The target is a bacteriophage protein from Enterobacteriaceae.

Target sequence: MFKLSESQLNRMFKSAPVFVVEGGKSIRAYHEITTTDEQGVMTETEFLFCREGDLKQGDIVIVENQRFKVQYIKRNGDNTSDCFITLAGGAHARYR

Starting nanobody, numbered sequentially along its chain: EVQLVESGGGLVQPGGSLTLSCAASGFISNLSVFAWYRQAPGKKRELVAAIFINDVTDYMDSVKGRFTISRDNAKNSVYLQMNSLRAEDTAVYYCARARKFSAPVDSWGQGTLVTVSS

This is the structural model for those sequences.
Amino acid sequence: MFKLSESQLNRMFKSAPVFVVEGGKSIRAYHEITTTDEQGVMTETEFLFCREGDLKQGDIVIVENQRFKVQYIKRNGDNTSDCFITLAGGAHARYR
Amino acid sequence: EVQLVESGGGLVQPGGSLTLSCAASGFISNLSVFAWYRQAPGKKRELVAAIFINDVTDYMDSVKGRFTISRDNAKNSVYLQMNSLRAEDTAVYYCARARKFSAPVDSWGQGTLVTVSS
């Protein structure tokens, strides 16, 4: 298990893309899509890899101009998290 | 799923230089971590250098300033440049990979022998 300093962790994320979280903050994260094959069933999972604590379950994150909801968070035990996301509602919730 | 093949080991005099290469194949994400480990006879395998996302690197203390880990993502290759070699650097060097920072090593190469001797 690798152990990095806070400075090294900061450097890992300093060039990561920025995503806006509804409520006014922004975070740096790596957006990943993973396809798994379980006995012939293909499953796509989509997550944001970020610093632990940057997101919480239920947060709405804007990815590619669309609203995504953080469905659950896997804490990795090394001050990073995998934040699993699915498409939430459209921006219509912000119209009348 | 990931295969790692090391090359570049050999016999070198103290103070000399050597470059190790590791060719990786299979599924390799942008989150993958690569590392070089080494094992001298009768000793435990030890981490020498690692390269993380955004090319963040880490080194064991005894090689800092002498060794440089790097990678070429277009070729899926990882390198260890070794300068100012010493007798205590003699070991079998292994390339290793983890799916991401948080994961354990899941792939090992076969090893390449580096001998530093007069």
């Amino acid at each position: 298990m690798f152990k990095l300093s806070e400075s090294q962790l900061n450097r890992m994320f300093k060039s990561a893309p920025v995503f806006v979280v509804e409520g006014g903050k922004s975070i740096r994260a790596y957006h990943e899509i993973t396809t798994t094959d379980e006995q012939g069933v293909m499953t796509e999972t989509e997550f944001l890899f970020c610093r632990e604590g940057d997101l919480k379950q239920g947060d709405i994150v804007i990815v590619e101009n669309q609203r995504f909801k953080v469905q659950y968070i896997k804490r990795n035990g090394d001050n990073t998290s995998d934040c699993f996301i699915t498409l939430a509602g459209g921006a219509h919730a912000r119209y009348r | 799923e990931v295969q790692l093949v090391e090359s570049g080991g050999g016999l070198v005099q103290p103070g000399g230089s050597l470059t190790l290469s590791c060719a990786a194949s299979g599924f390799i994400s942008n989150l993958s971590v690569f590392a070089w480990y080494r094992q001298a006879p009768g000793k435990k395998r030890e981490l020498v250098a690692a390269i993380f996302i955004n090319d963040v690197t880490d080194y064991m203390d005894s090689v800092k300033g002498r060794f440089t880990i790097s990678r070429d993502n277009a070729k899926n290759s990882v390198y260890l440049q070794m300068n100012s070699l010493r007798a205590e650097d003699t070991a079998v060097y292994y390339c290793a990979r983890a799916r991401k920072f948080s994961a354990p090593v899941d792939s090992w190469g076969q090893g390449t022998l580096v001998t530093v001797s007069s």

All the structures and binding outcomes that follow come from computation, and none has been measured.

We begin with two edits to the binder, Val56→Trp in CDR2 and Phe101→Ile in CDR3. Predicted affinity stays about the same. Trp56 still touches the target's Gln8 but trades Arg11 and Met12 for Leu4. Ile101 keeps target Leu4 and Met12, gives up Leu9, Asp78 and Thr80, and gains Phe49 and a backbone hydrogen bond with Phe2. Gains and losses may simply cancel, and the starting design remains the running best.

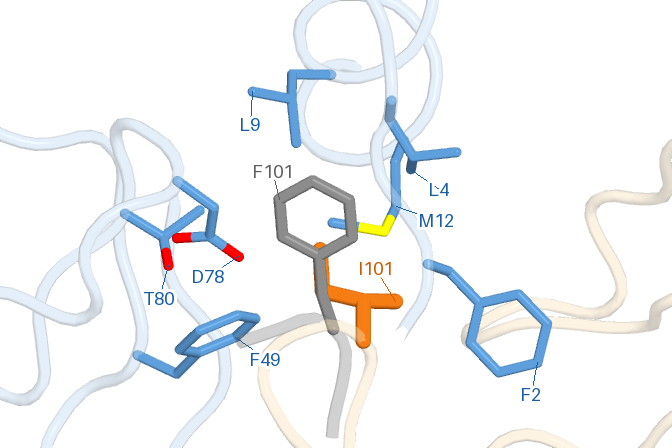
Phe101→Ile, with the old side chain in gray, the new one in orange, and target residues including Phe2, Leu4, Met12 and Phe49 in blue. The close-ups each come from a single predicted structure, whose polar contacts are dashed; the discussion ignores those that don't recur across predictions.

The second trial pairs Phe101→Asn with Ser102→Asn, and predicted affinity increases. Position 101 exchanges broad, largely hydrophobic packing for a hydrogen bond to target Asp78. Ser102 had hydrogen bonds to target Asn76, Asp78 and Thr80; Asn102 bonds to the Asn76 backbone and rests against Asp78. Meanwhile the binder's Val33, Ala35 and Leu47 pick up target Met1. Perhaps removing the bulky ring lets the nanobody sit better, though the edits are not tested separately. We carry both forward.

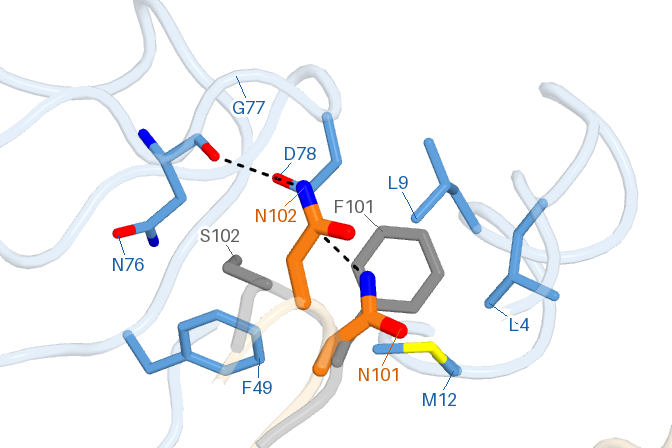
Phe101→Asn and Ser102→Asn, with target Leu4, Met12, Phe49, Asn76 and Asp78.

Next comes Tyr59→Asn in CDR2, which decreases predicted affinity. Either side chain only grazes target Phe2, and elsewhere the binder's Ala35 loses touch with target Met1. These contacts do little to explain the drop. Tyr59 stays.

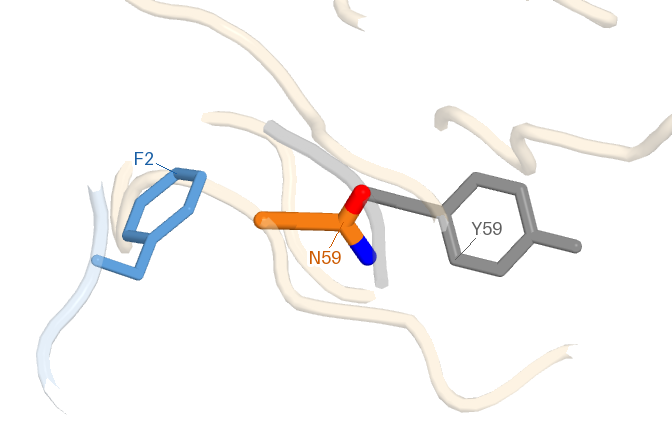
Tyr59→Asn, with target Phe2.

Back in CDR3, we try Asn101→Pro with Asn102→Gly. Here predicted affinity increases. Pro101 drops the hydrogen bond to target Asp78 and lies against Met12 and Phe49, hydrophobic partners that suit its compact ring. Gly102 lets go of target Asn76 and bonds to Asp78 through its own backbone. Proline restricts a backbone while glycine permits unusual angles, so together they may favor a turn that fits this surface. The pair joins the running best.

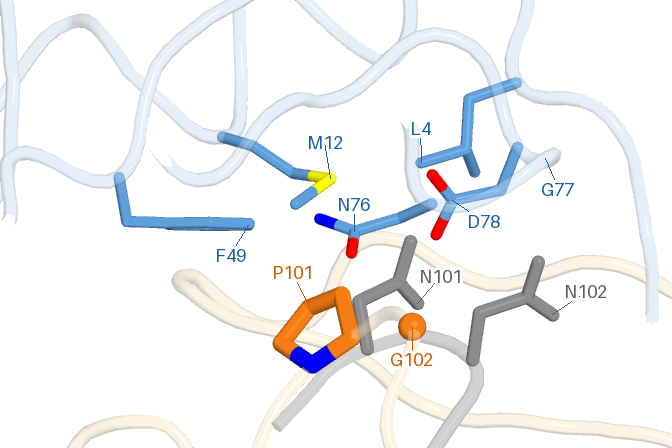
Asn101→Pro and Asn102→Gly, near target Met12, Phe49, Asn76 and Asp78.

With Asp58→Ile in CDR2 and Lys100→Arg in CDR3, predicted affinity decreases. Ile58 touches target Phe2 as the aspartate did, but the binder's Ala50 loses that ring. Arg100 preserves the lysine's contact with target Phe47 and its salt bridge to Asp82, while bringing positive charge close to Lys74. Repulsion could contribute, as could the loss of the aspartate. We keep neither edit.

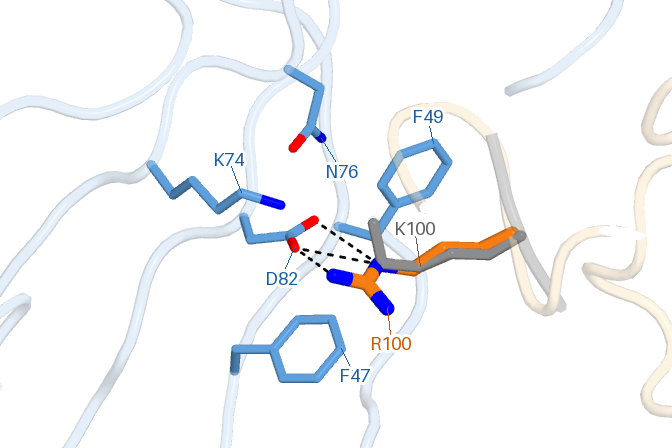
Lys100→Arg, among target Phe47, Lys74, Asn76 and Asp82.

Now we put in Ile53→Trp in CDR2 and Pro101→Trp in CDR3. Predicted affinity decreases sharply. In the running best, both positions lean on target Met12 and Phe49, and Ile53 also reaches target Tyr30. The variant cannot be placed reliably on the target, so we have no new contacts to read. Two large rings plausibly overcrowd the same patch, and both edits are discarded.

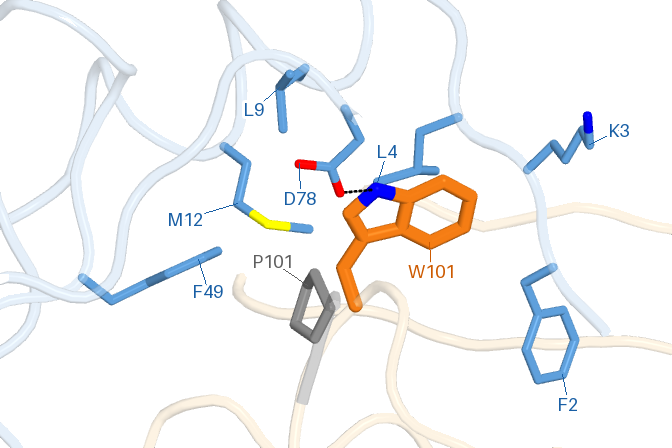
Pro101→Trp, with target Phe2, Leu4, Leu9, Met12 and Phe49.

The seventh trial is Asp58→Tyr alone, and it brings a large decrease in predicted affinity. Tyrosine retains the contact with target Phe2, while the binder's Ala50 again loses it. The larger side chain may disturb how Phe2 sits, but the visible change is small for such a penalty. We hold on to Asp58.

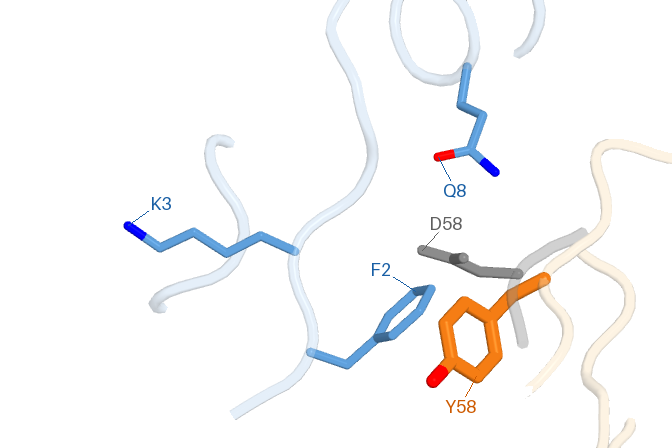
Asp58→Tyr, beside target Phe2, Lys3 and Gln8.

Also in CDR2, Phe52→Tyr increases predicted affinity. The ring lies against target Leu4 and Met12 as before, and the added hydroxyl makes a hydrogen bond to the backbone of target Phe2. The binder's Val33, Ala35 and Leu47 also gather around target Met1. The likely benefit is a new polar anchor that costs none of the ring's packing. Tyr52 enters the running best.

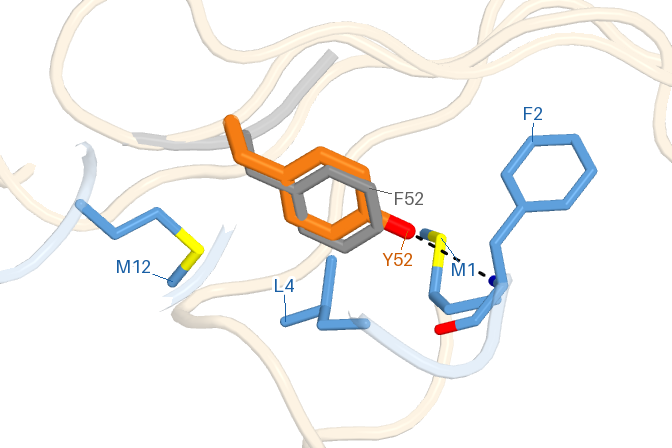
Phe52→Tyr, with target Met1, Phe2, Leu4 and Met12.

We then combine Asn30→Thr in CDR1 with Ile53→Ala, and predicted affinity is essentially unchanged. Asn30 had no consistent partner, and threonine just brushes target Tyr30. Alanine still reaches target Met12 and Tyr30, which may be why the shorter side chain is tolerated. Elsewhere the binder gains a hydrogen bond from Tyr37 and loses those from Asn54 and Gly102. The running best stands.

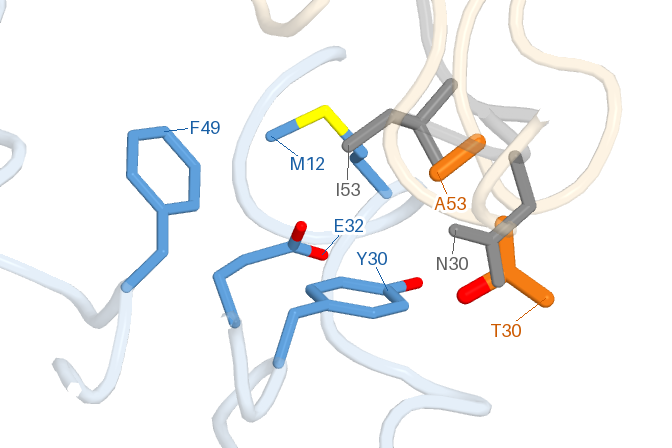
Ile53→Ala and Asn30→Thr, with target Met12, Tyr30, Glu32 and Phe49.

Tyr59→Ile leaves predicted affinity about where it was. Both residues make only glancing contact with target Phe2, and the other contacts hold. Since asparagine fared worse here, the position may prefer some hydrophobic bulk, possibly to support the nanobody's own structure. We continue with tyrosine.

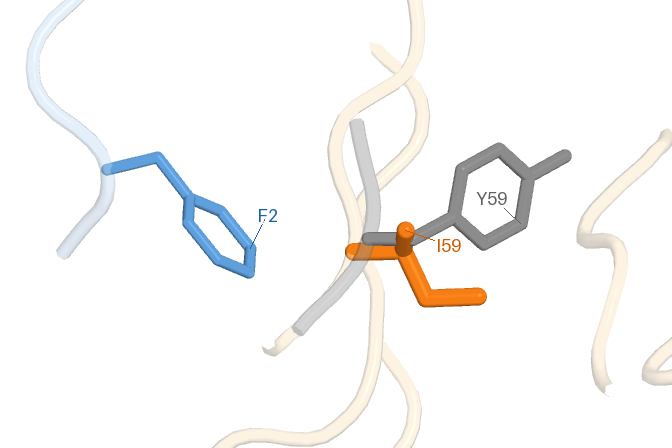
Tyr59→Ile, with target Phe2.

The eleventh trial, Pro101→Phe, restores the starting residue, and predicted affinity decreases. Phenylalanine actually touches more of the target, adding Leu4, Leu9, Asp78 and Thr80 to proline's Met12 and Phe49. But hydrogen bonds disappear between binder Asn54 and target Met12, and between binder Thr57 and target Gln8. The larger ring may shift CDR2, or CDR3 may miss proline's stiffness. A side chain with more neighbors need not make a better design, and Pro101 stays.

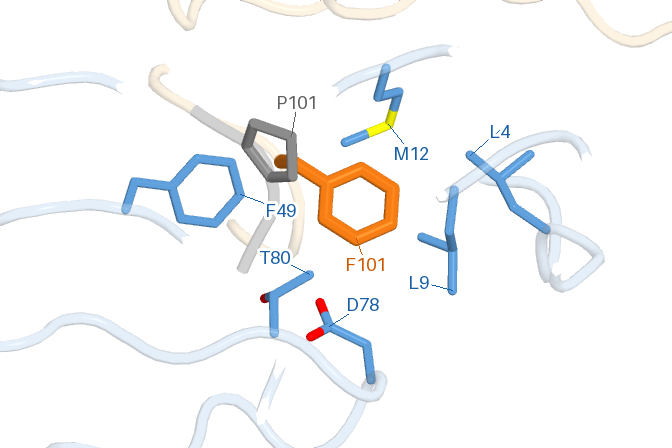
Pro101→Phe, among target Leu4, Leu9, Met12, Phe49, Asp78 and Thr80.

We return to Asp58→Tyr, now with Tyr52 in the binder. Predicted affinity decreases steeply. In this background the aspartate both touches target Phe2 and forms a hydrogen bond with Gln8, and tyrosine keeps only Phe2. The binder's Ala35 and Leu47 come away from target Met1, and its Ala50 from Phe2. The lost bond cannot be the whole explanation, because the same edit was also costly when that bond was absent. Poor fit beside Phe2 would account for both trials, and Asp58 remains.

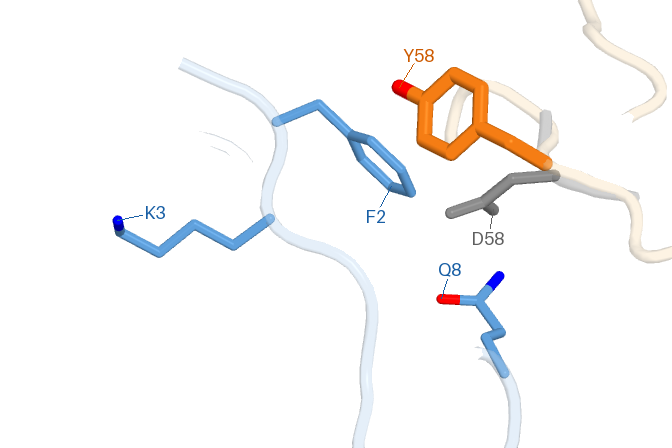
Asp58→Tyr, shown with target Phe2, Lys3 and Gln8.

For Tyr52→Trp, the result is a large decrease in predicted affinity. Tryptophan covers target Phe2, Leu4 and Met12 but lacks tyrosine's bond to the Phe2 backbone. The binder's Asp58 also loses its bond to target Gln8, and its Val33 and Ala35 lose target Met1. The bigger ring seems to unsettle its neighbors, so we keep Tyr52.

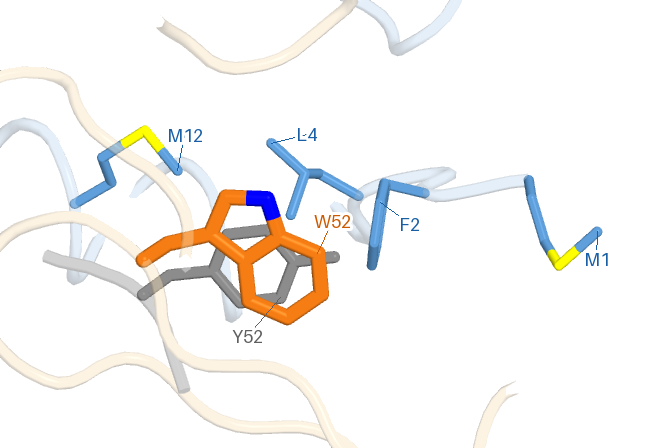
Tyr52→Trp, with target Met1, Phe2, Leu4 and Met12.

When Asn30→Val is joined by Gly102→Ser, predicted affinity increases. Valine gives position 30 a nonpolar contact with target Tyr30, where asparagine had nothing steady. Ser102 replaces glycine's backbone hydrogen bond with packing against target Asn76 and Asp78. The binder's Leu31 gains target Phe47 and Phe49, and its Ile53 gains Phe49, although its Asn54 loses bonds to target Met12 and Ser15. Better coverage of the aromatic patch is a plausible reason, but we cannot credit either edit alone. Both go into the running best.

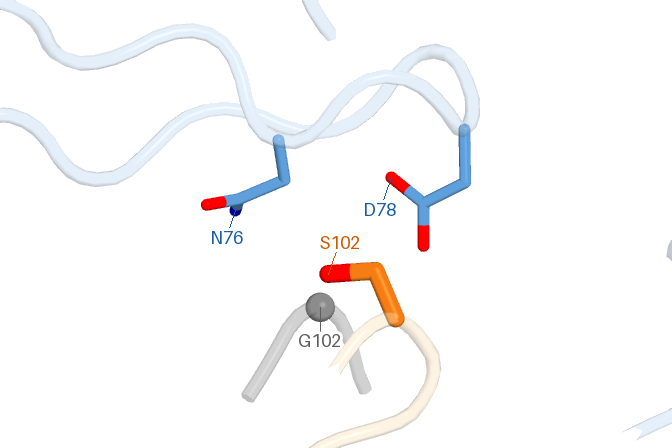
Gly102→Ser, next to target Asn76 and Asp78.

The fifteenth trial makes Val30→Glu and Tyr52→Arg, and predicted affinity decreases greatly. Glu30 still meets target Tyr30 but sets a negative charge near Glu32. Arg52 retains only target Leu4, losing Met12 and the bond to the Phe2 backbone. Repulsion at one site and a charge in hydrophobic surroundings at the other could each do harm. Neither edit is retained.

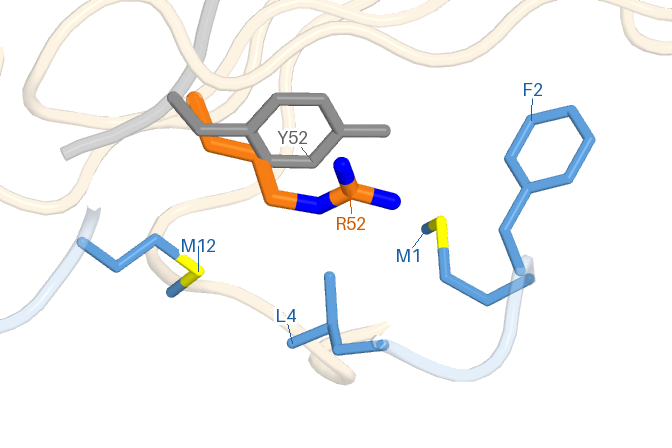
Tyr52→Arg, with target Met1, Phe2, Leu4 and Met12.

Take Leu31→Asp in CDR1 together with Asp58→Glu. We see a large decrease in predicted affinity. Leucine spanned Tyr30, Glu32, Phe47 and Phe49 on the target's strands; aspartate keeps only the Phe49 packing and faces the like charge of Glu32. Glu58 has the same charge as before and still touches target Phe2, but the longer side chain makes no bond to Gln8. Either change could be responsible, and the running best is unaltered.

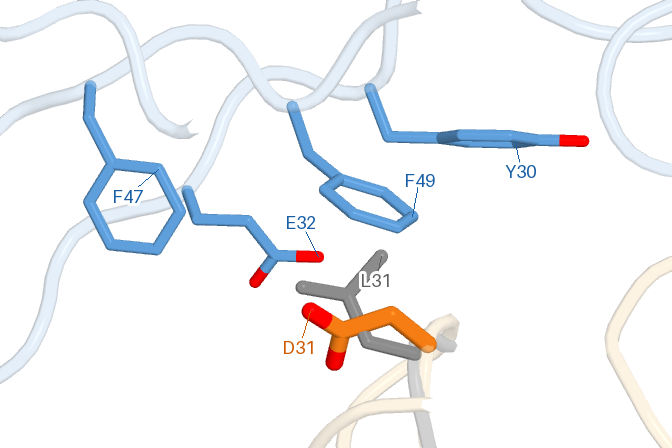
Leu31→Asp, facing target Tyr30, Glu32, Phe47 and Phe49.

Pairing Asp58→Val with Lys100→His decreases predicted affinity by a wide margin. Valine stays against target Phe2 but has no side-chain group to bond with Gln8. Histidine, shorter than lysine and mostly neutral, rests on target Phe47 and forfeits the salt bridge to Asp82 and the hydrogen bond to Asn76. It does remove the like-charge approach to target Lys74, but that apparently cannot offset the combined losses. Asp58 and Lys100 both stay.

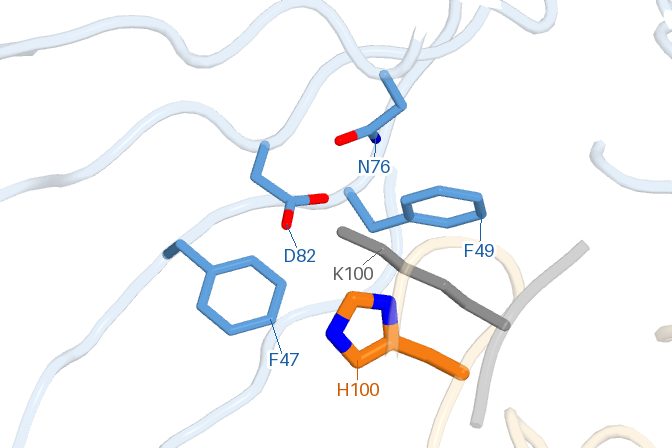
Lys100→His, among target Phe47, Phe49, Asn76 and Asp82.

With Tyr52→Phe, predicted affinity decreases. The ring contacts target Phe2, Leu4 and Met12, but without the hydroxyl there is no bond to the Phe2 backbone. The binder's Val33, Ala35 and Leu47 all lose target Met1, with Val33 and Ala35 meeting Phe2 instead. This mirrors the eighth trial in a different background and strengthens the case for the hydroxyl. We keep tyrosine.

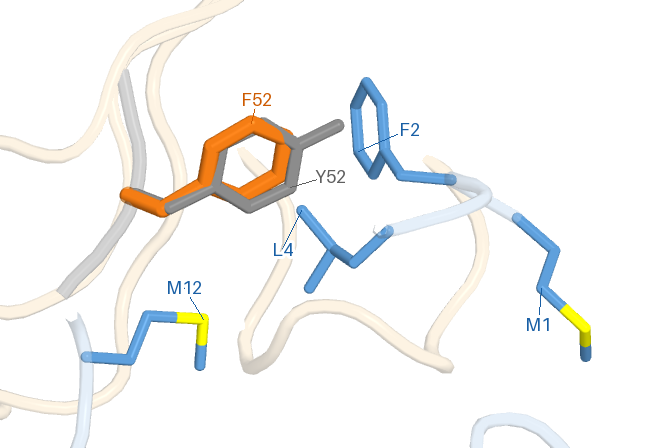
Tyr52→Phe, with target Met1, Phe2, Leu4 and Met12.

The best design overall is therefore the one from the fourteenth trial. It differs from the start by Asn30→Val, Phe52→Tyr and Phe101→Pro, with position 102 back at serine. Its predicted affinity is far higher than the start's, and its interface is modelled with confidence.

Final sequence: EVQLVESGGGLVQPGGSLTLSCAASGFISVLSVFAWYRQAPGKKRELVAAIYINDVTDYMDSVKGRFTISRDNAKNSVYLQMNSLRAEDTAVYYCARARKPSAPVDSWGQGTLVTVSS

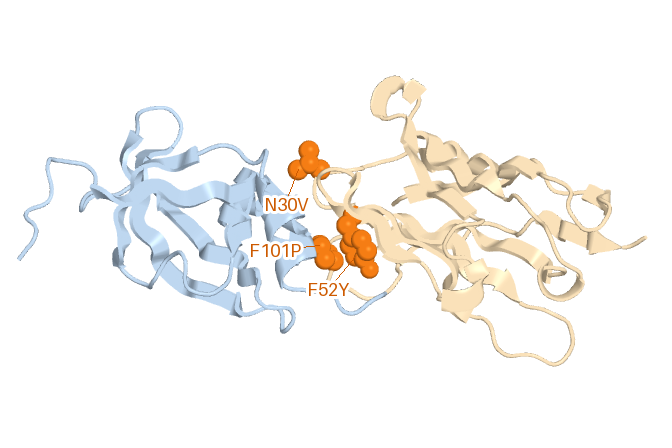
The whole final complex, with the target in pale blue, the binder in pale orange, and the changed side chains Val30, Tyr52 and Pro101 as orange spheres.

So what does this target want from a binder? Near its N-terminus, the predictions favor tyrosine at binder position 52, with the ring on target Leu4 and Met12 and the hydroxyl bonded to the Phe2 backbone. The binder's nonpolar Val33, Ala35, Leu47 and Ala50 accommodate target Met1 and Phe2. Beside them, position 58 does best as aspartate, which can bond to target Gln8. Every variant replacing it fares worse, though only tyrosine is tested alone.

Across target Met12, Tyr30, Phe47 and Phe49, the predictions favor modestly sized nonpolar side chains: the binder's Val30, Leu31, Ile53 and Pro101, with alanine apparently tolerated at 53. At the polar edge, they favor Lys100 reaching target Asp82 and Asn76, and a small residue such as serine at 102, beside target Asp78.

The predictions argue against aromatic bulk at binder positions 58 and 101, against tryptophan or phenylalanine at 52, and against asparagine at 59. With less certainty, because those edits come in pairs, they also discourage acidic residues at 30 and 31 near target Glu32, arginine at 52, tryptophan at 53, and arginine or histidine in place of Lys100.